Mutating a nanobody against DNA recombination-mediator protein A

The target was DNA recombination-mediator protein A from Actinomycetes, or possibly one domain of it: MQRDLTTHDTELILSRAVTITGTRSTGHQSLEEYAALFADYLRPFADGAHFYIGGAKGIDSLALLWAADNTTADITVVTPGTVDQQPAEARQAIARVRDRINEIVELKARELGSPAYHARNRWMVDHSSMTIGFPKGDEPASGTWQTLNYTADQGKPRLIVPV

The starting nanobody, numbered sequentially like the target, was: EVQLVESGGGLVQPGGSLRLSCAASGRTIKTIIAGWYRQAPGKGRELVAGIRWRSGRTGYADSVKGRFTISRDNAKNTLYLQMNSLRPEDTAVYYCAFIVTPPRGLGEEDFDYWGQGTLVTVSS

Co-folded model of the target and the binder:
């Protein structure tokens, strides 16, 4: 039998993979308020973590910038199509912190409708062990809630941080 | 193309020390995890030390814990293994290996790049 690292040491090296999701509508709070939320709810999970972040505007872009500047987490950005197809805010965030992004996964959907965004969200949850979501409270049919509900359907823990 | 080149192997007496290095060259890679495997004659490869690149978290096989220290230098894109209190049973070819694609485990199949190996012989 080949002798490898202990189970405990293996768990220390293998990161917790975390999907981060949230509202695209972030104009109702200041950048400082979002940074404080991320410090409270992302930082406790960031050491040794691998964050999966969508390539959308709003929370996706703010969390990407914050995680890149404030954590040692590895980062994968996942887009339903390509990066070039994302809004200017998202493209600018990705470009600004490109050296901190380990991988950009472009799923290259033929059409960028709800099915493509839902498939991207499922892909992220399928590749992670938990979800931290920042929904805006009155968006029950939002992609954020689709991601959070899918996380629960897969039996994975989730943290819901209303914004 | 990415090449991993080990150095620092050689012949050492029991109780001695060696420091292995593994330099990555070629195109830039963003390493997630790196590790040192060893393969003694007639045996399979075993992972003896691993490190989570950005955080610096480390792990060791019981047979080397307390004697070996894995480390890395991100600026030089170089992995190290400090081997102290060496024993004859540490004699092996040592391989560095890097993971750059998010892994599901730490099996050999999870490592994307491998060095050519460097021989460490511990003998009187």
């Amino acid at each position: 039998m080949q002798r490898d690292l202990t189970t405990h040491d293996t768990e220390l090296i293998l990161s917790r993979a975390v999907t981060i999701t949230g509202t695209r509508s972030t104009g109702h709070q200041s950048l400082e308020e979002y940074a404080a939320l991320f410090a409270d709810y992302l930082r406790p999970f960031a050491d040794g973590a691998h964050f999966y972040i969508g390539g959308a505007k709003g929370i996706d872009s703010l969390a990407l910038l914050w995680a890149a500047d404030n954590t040692t987490a590895d980062i994968t950005v996942v887009t339903p199509g390509t990066v070039d197809q994302q809004p200017a805010e998202a493209r600018q965030a990705i470009a600004r912190v490109r050296d901190r992004i380990n991988e950009i996964v472009e799923l290259k959907a033929r059409e960028l409708g709800s099915p493509a965004y839902h498939a991207r969200n499922r892909w992220m949850v399928d590749h992670s062990s938990m979800t931290i979501g920042f929904p805006k409270g009155d968006e029950p049919a939002s992609g954020t809630w689709q991601t959070l509900n899918y996380t629960a359907d897969q039996g994975k823990p989730r943290l819901i941080v209303p914004v | 193309e990415v090449q991993l080149v080990e150095s620092g192997g050689g012949l050492v007496q029991p109780g001695g020390s060696l420091r292995l290095s593994c330099a990555a060259s070629g195109r830039t890679i963003k390493t997630i995890i790196a590790g040192w495997y060893r393969q003694a004659p007639g045996k399979g490869r075993e992972l003896v030390a691993g490190i989570r690149w950005r955080s610096g978290r480390t792990g060791y096989a019981d047979s080397v814990k307390g004697r070996f220290t894995i480390s890395r230098d991100n600026a030089k894109n170089t992995l190290y293994l400090q081997m102290n209190s060496l024993r004859p049973e540490d004699t092996a070819v040592y391989y560095c290996a890097f993971i750059v694609t998010p892994p599901r485990g730490l099996g050999e199949e999870d490592f994307d790049y491998w060095g050519q190996g460097t021989l460490v012989t511990v003998s009187s």

Nothing was tested at the bench, so every structure and every effect on binding here is a prediction.

The first design carried S55R in the nanobody's CDR2, where serine only grazed the target's D47, G48 and T72. The predicted outcome was a loss of affinity. No reliable bound structure emerged. Arginine might seem a good partner for D47, but its long side chain may have been hard to fit so close to the target's surface.

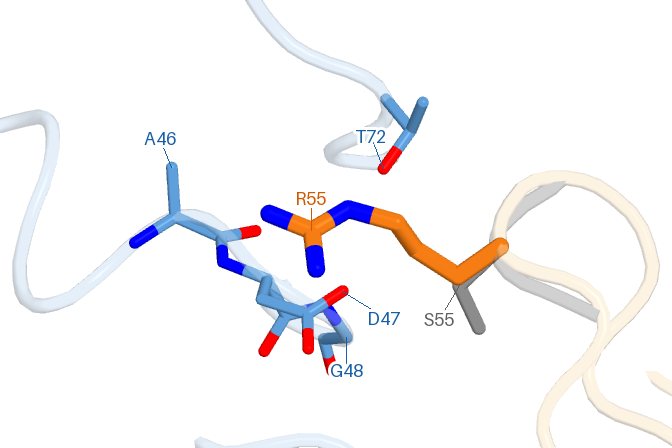
S55R laid onto the parent's pose near target A46, D47, G48 and T72, with the old side chain gray, the new one orange and target residues blue. Only one of the repeated predictions is pictured each time, with dashes for its possible hydrogen bonds; some don't hold up in repeat predictions, and the text doesn't count them.

Next came I32K in CDR1, replacing an isoleucine that rested against D74 on a target strand. The modelled binder was likely looser than the parent sequence, the best design so far. It had no convincing pose. The binder's R52 already formed a salt bridge with D74, so a lysine may have added a competing charge while giving up useful nonpolar bulk.

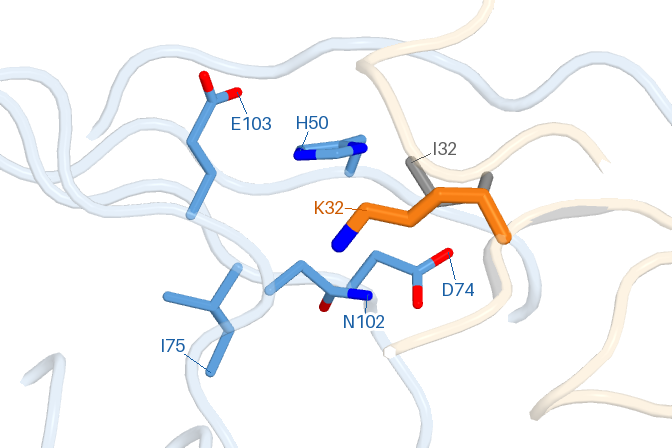
I32K overlaid on the parent's pose, with target H50, D74, I75, N102 and E103.

G107N changed a CDR3 glycine that had no lasting contact with the target. Swapped into the parent sequence, it left predicted binding about the same and was not kept. The asparagine found no partner either, which probably explains the indifference. Elsewhere, the binder's R52 traded a hydrogen bond to target S15 for one to the L14 backbone and settled against G48.

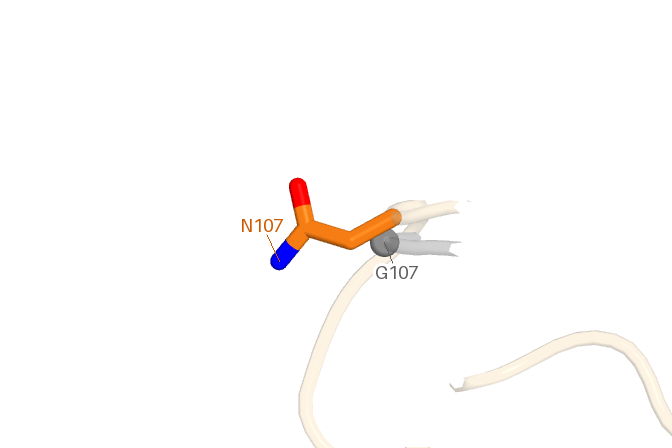
G107N, with no target residue close enough to draw.

E108Y replaced the neighbouring CDR3 glutamate, which also made no steady contact. The prediction was a large loss of affinity. The nanobody could no longer be placed with confidence, and the contacts did not explain why. The glutamate may have mattered to the loop's shape or charge.

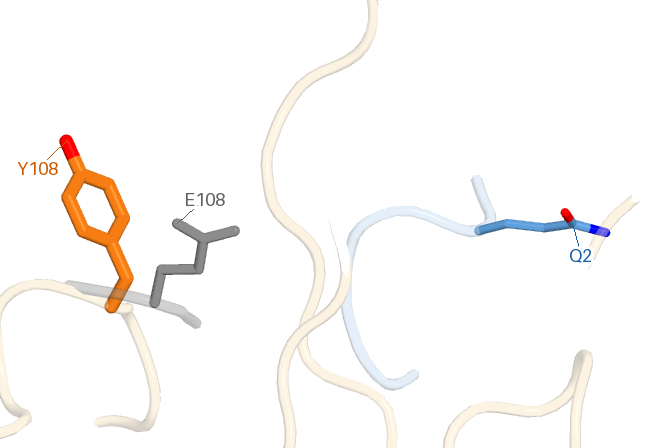
E108Y with target Q2.

T101K put a lysine near the start of CDR3, where threonine had no consistent hold on the target. This binder was predicted to be tighter, and it became the parent sequence. The lysine lay against E103 on a target strand. No salt bridge was seen, but a long, positive side chain plausibly suited that acidic neighbour.

The rest of the interface shifted too. The binder's I32 gained contact with target N102 and its I33 with L14, while its E46 came near the like-charged D4. Its R52 lost the hydrogen bond to S15, and its P102 left target H50. Some of the benefit may have come from this resettling.

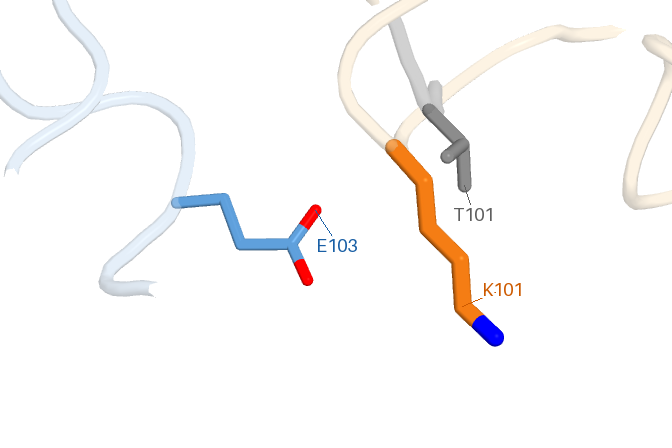
T101K with target E103.

R54Y altered a CDR2 arginine that hydrogen-bonded to the backbone of target T72 and leaned on R100, despite their shared positive charge. In the parent sequence, the change severely impaired predicted binding. No trustworthy pose remained. Removing a repulsion looked attractive, but the arginine's reach and its bond to the backbone were probably worth more.

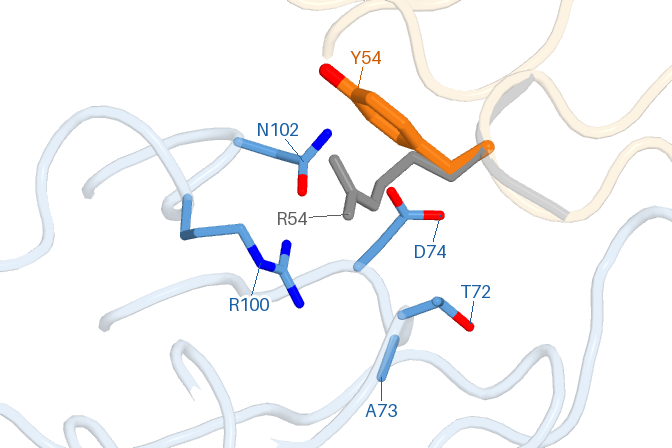
R54Y laid onto the parent's pose, with target T72, A73, D74, R100 and N102.

One design combined G59S in CDR2 with P102L and G105E in CDR3. G59 brushed the target's L5, D9 and I13, the proline packed against its Y52, T76 and W123, and G105 lightly touched its L14. Predicted affinity fell sharply, and the complex had no dependable structure. All three mutations added bulk close to the target, so crowding was a reasonable guess, though none could be blamed individually.

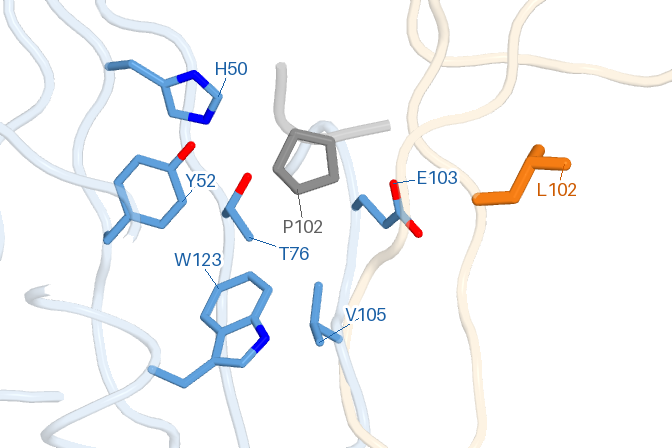
P102L overlaid on the parent's pose, with target H50, Y52, T76, E103, V105 and W123.

Another combined I32L, P102A and G107L. The isoleucine touched target N102, the proline sat against target Y52, T76 and W123, and the glycine had no steady partner. The result was likely a tighter binder in the model, and all three mutations entered the parent sequence.

L32 spread across the target's H50, D74 and N102. A102 kept only Y52 of the proline's partners, but its backbone formed a hydrogen bond with target E103. Proline has no amide hydrogen, so replacing it may have let the loop pair with that strand. L107 made no lasting contact. The new contacts pointed to positions 32 and 102, but the credit could not be divided.

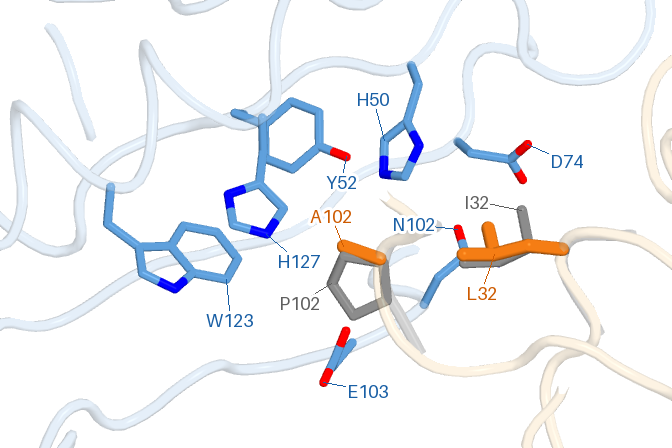
P102A and I32L with target H50, Y52, D74, N102, E103, W123 and H127.

E108P returned to the CDR3 glutamate, which still had no regular contact with the target. The change weakened predicted binding. Proline made no contact either, so the interface offered no explanation. With tyrosine also unfavourable here, the glutamate may have helped indirectly, through its charge or the conformation of CDR3.

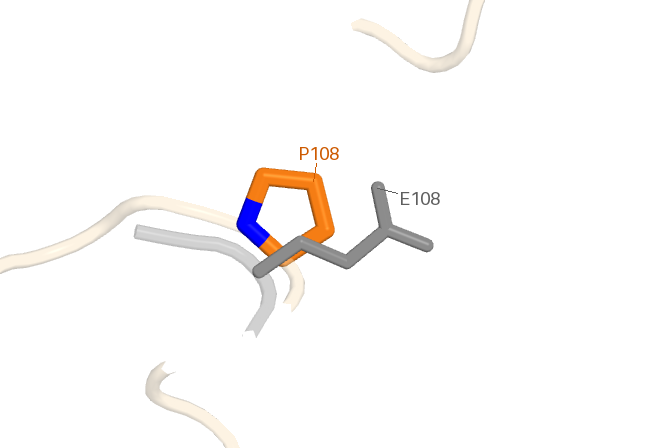
E108P, with no target residue within drawing range.

G59K was then tried alone, at the CDR2 glycine that skimmed target L5, D9 and I13. The predicted outcome was a steep drop in affinity. No credible pose was found. Lysine could in principle have paired with D9, but there was probably little room for a side chain against this helix, a reading that also fitted the earlier design containing G59S.

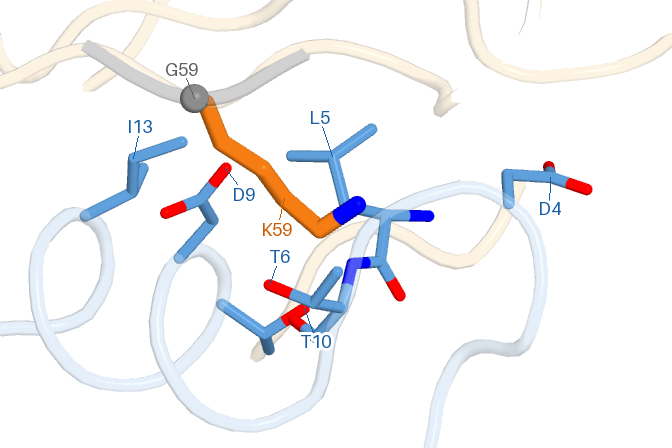
G59K laid onto the parent's pose, with target D4, L5, T6, D9, T10 and I13.

G50P changed a glycine at the start of CDR2 that only just reached target L5 and I13. The binder was predicted to be much looser than the parent sequence. Proline did pack against both residues, but the binder's R52 lost its packing on I13, and both Y60's backbone hydrogen bond and K65's salt bridge to target D9 disappeared. The ring probably distorted the nanobody's strand or pushed the target helix away, costing more than the new packing returned.

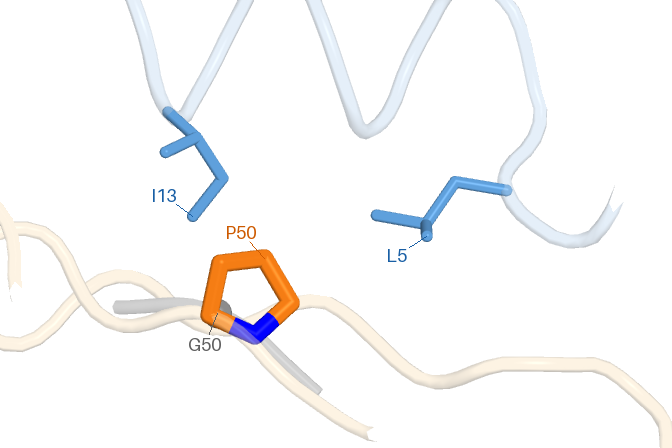
G50P with target L5 and I13.

R57N replaced a CDR2 arginine that formed a salt bridge with target D47. Introduced into the parent sequence, it boosted predicted binding and was carried forward. The salt bridge was gone, and the asparagine rested on L12 of the target helix. The contacts did not fully explain the gain. An exposed salt bridge often contributes little, and a shorter side chain may have been easier to hold in place.

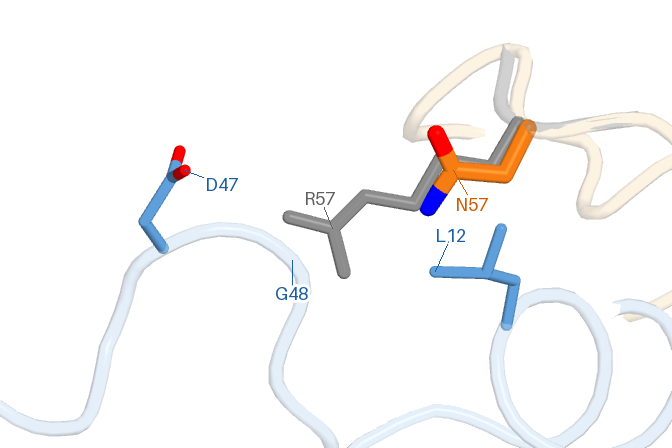
R57N with target L12, D47 and G48.

G50D, R54N and S55D were made together in CDR2. The glycine grazed target I13 and the serine grazed G48, while the arginine bonded to the T72 backbone and packed on T72 and D74, close to R100. The model predicted a heavy loss of affinity and gave no reliable pose. The design placed one acid by hydrophobic I13, added another near target D47 and shortened a well-connected arginine, any of which could have hurt.

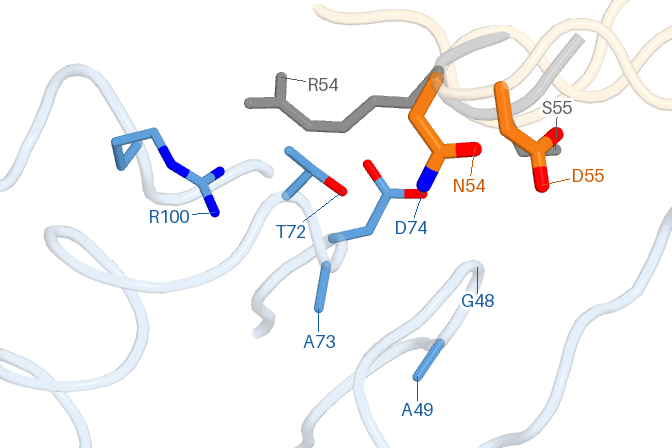
R54N and S55D overlaid on the parent's pose, with target G48, A49, T72, A73, D74 and R100.

L32T, R52I and R104L touched all three CDRs. L32 lay on target H50, D74 and N102, and R104 on D126 and H127. The binder's R52 hydrogen-bonded to target H50 and the backbone of I13 and L14, packed on I13 and S15, and formed a salt bridge with D74. This binder was likely far looser, according to the model, and had no convincing bound structure. Isoleucine could not reproduce R52's polar network, making it the natural suspect, but the other mutations also shortened contacting side chains.

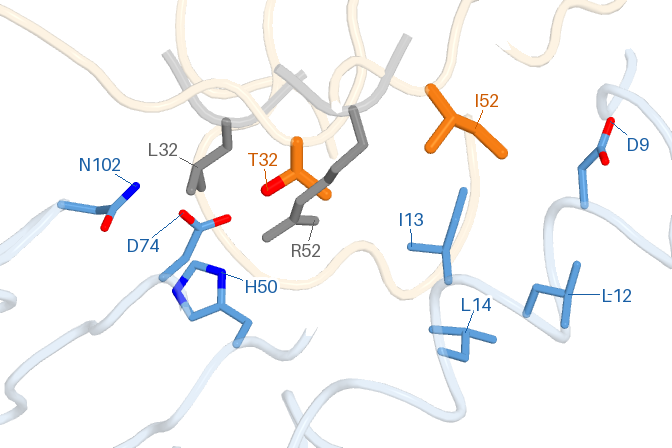
R52I and L32T with target D9, L12, I13, L14, H50, D74 and N102.

L107F enlarged a CDR3 leucine that had no steady contact. The swap did not appreciably alter predicted binding, so leucine stayed. Phenylalanine reached M1 and Q2 at the start of the target chain. Chain ends are often mobile, which may be why touching this one earned nothing.

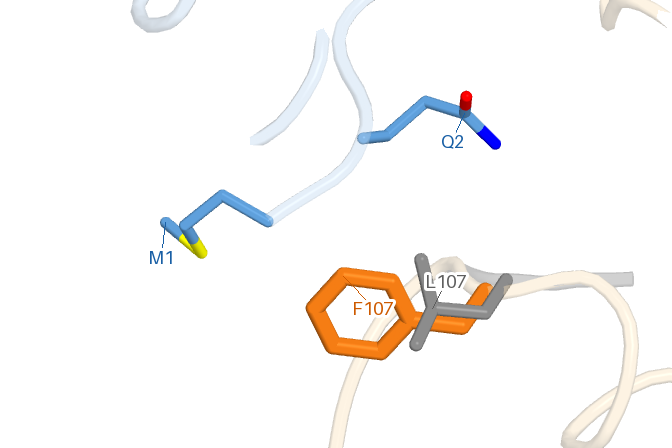
L107F with target M1 and Q2.

I33L in CDR1 was combined with S55N in CDR2 and G105D in CDR3. The isoleucine packed on target I13 and L14, the serine brushed G48, and the glycine brushed L14. The predicted outcome was a large loss of affinity, with no dependable pose. A reshaped hydrophobic contact, extra bulk at 55 or a charge beside L14 could each have been responsible.

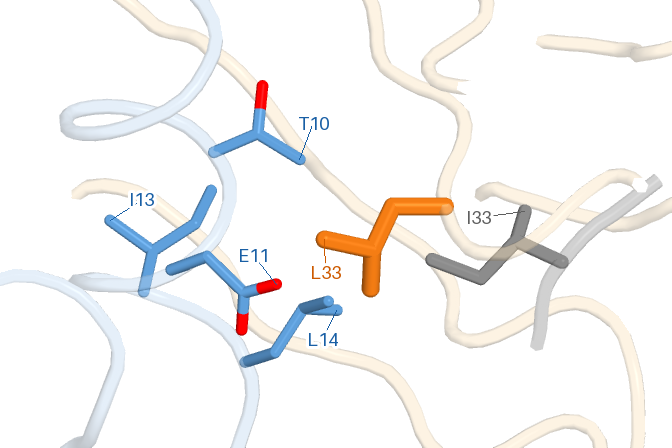
I33L with target T10, E11, I13 and L14.

The best design overall carried I32L, R57N, T101K, P102A and G107L. It had a confidently modelled interface and was predicted to bind far better than the starting nanobody: EVQLVESGGGLVQPGGSLRLSCAASGRTIKTLIAGWYRQAPGKGRELVAGIRWRSGNTGYADSVKGRFTISRDNAKNTLYLQMNSLRPEDTAVYYCAFIVKAPRGLLEEDFDYWGQGTLVTVSS

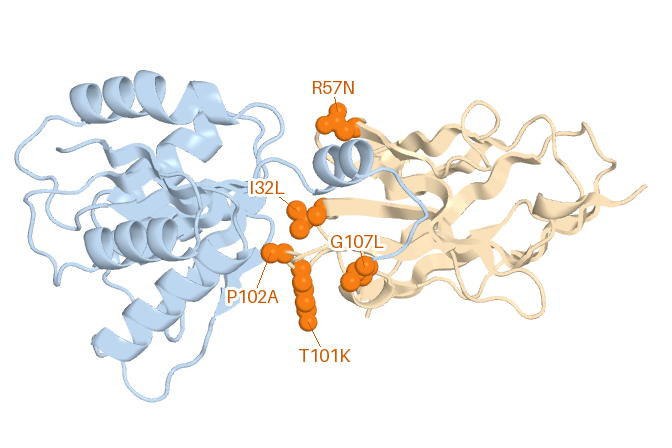
The whole final complex, with the target pale blue, the binder pale orange and side chains that differ from the start as orange spheres.

For this target, the predictions favour hydrophobic cover over the helix bearing I13 and L14, supplied by the binder's I33 and L106, with framework L47 on nearby target L5. Polar anchors surround that patch: the binder's Y60 backbone and K65 hold target D9, R52 links the backbone of I13 and L14 to target H50 and D74, and R54 bonds to the T72 backbone. At the edges, the binder's K30 bonds to the target's I101 backbone and R104 rests on D126 and H127.

Along the target's strands, the predictions favour a long, positive side chain at binder position 101 beside E103. They also favour a nonpolar residue at 32 and a small one with a free backbone amide at 102, although leucine and alanine were only tried there together. At 57, a compact asparagine on target L12 is preferred to an arginine reaching for D47.

They argue against enlarging the binder's G50, S55 or G59, and less firmly against acids at 105, which were tried only in combinations. They also discourage replacing R54 or E108, and placing a lysine at 32 simply because an acid is near. Position 107 appears tolerant, with little to gain from reaching the target's N-terminus.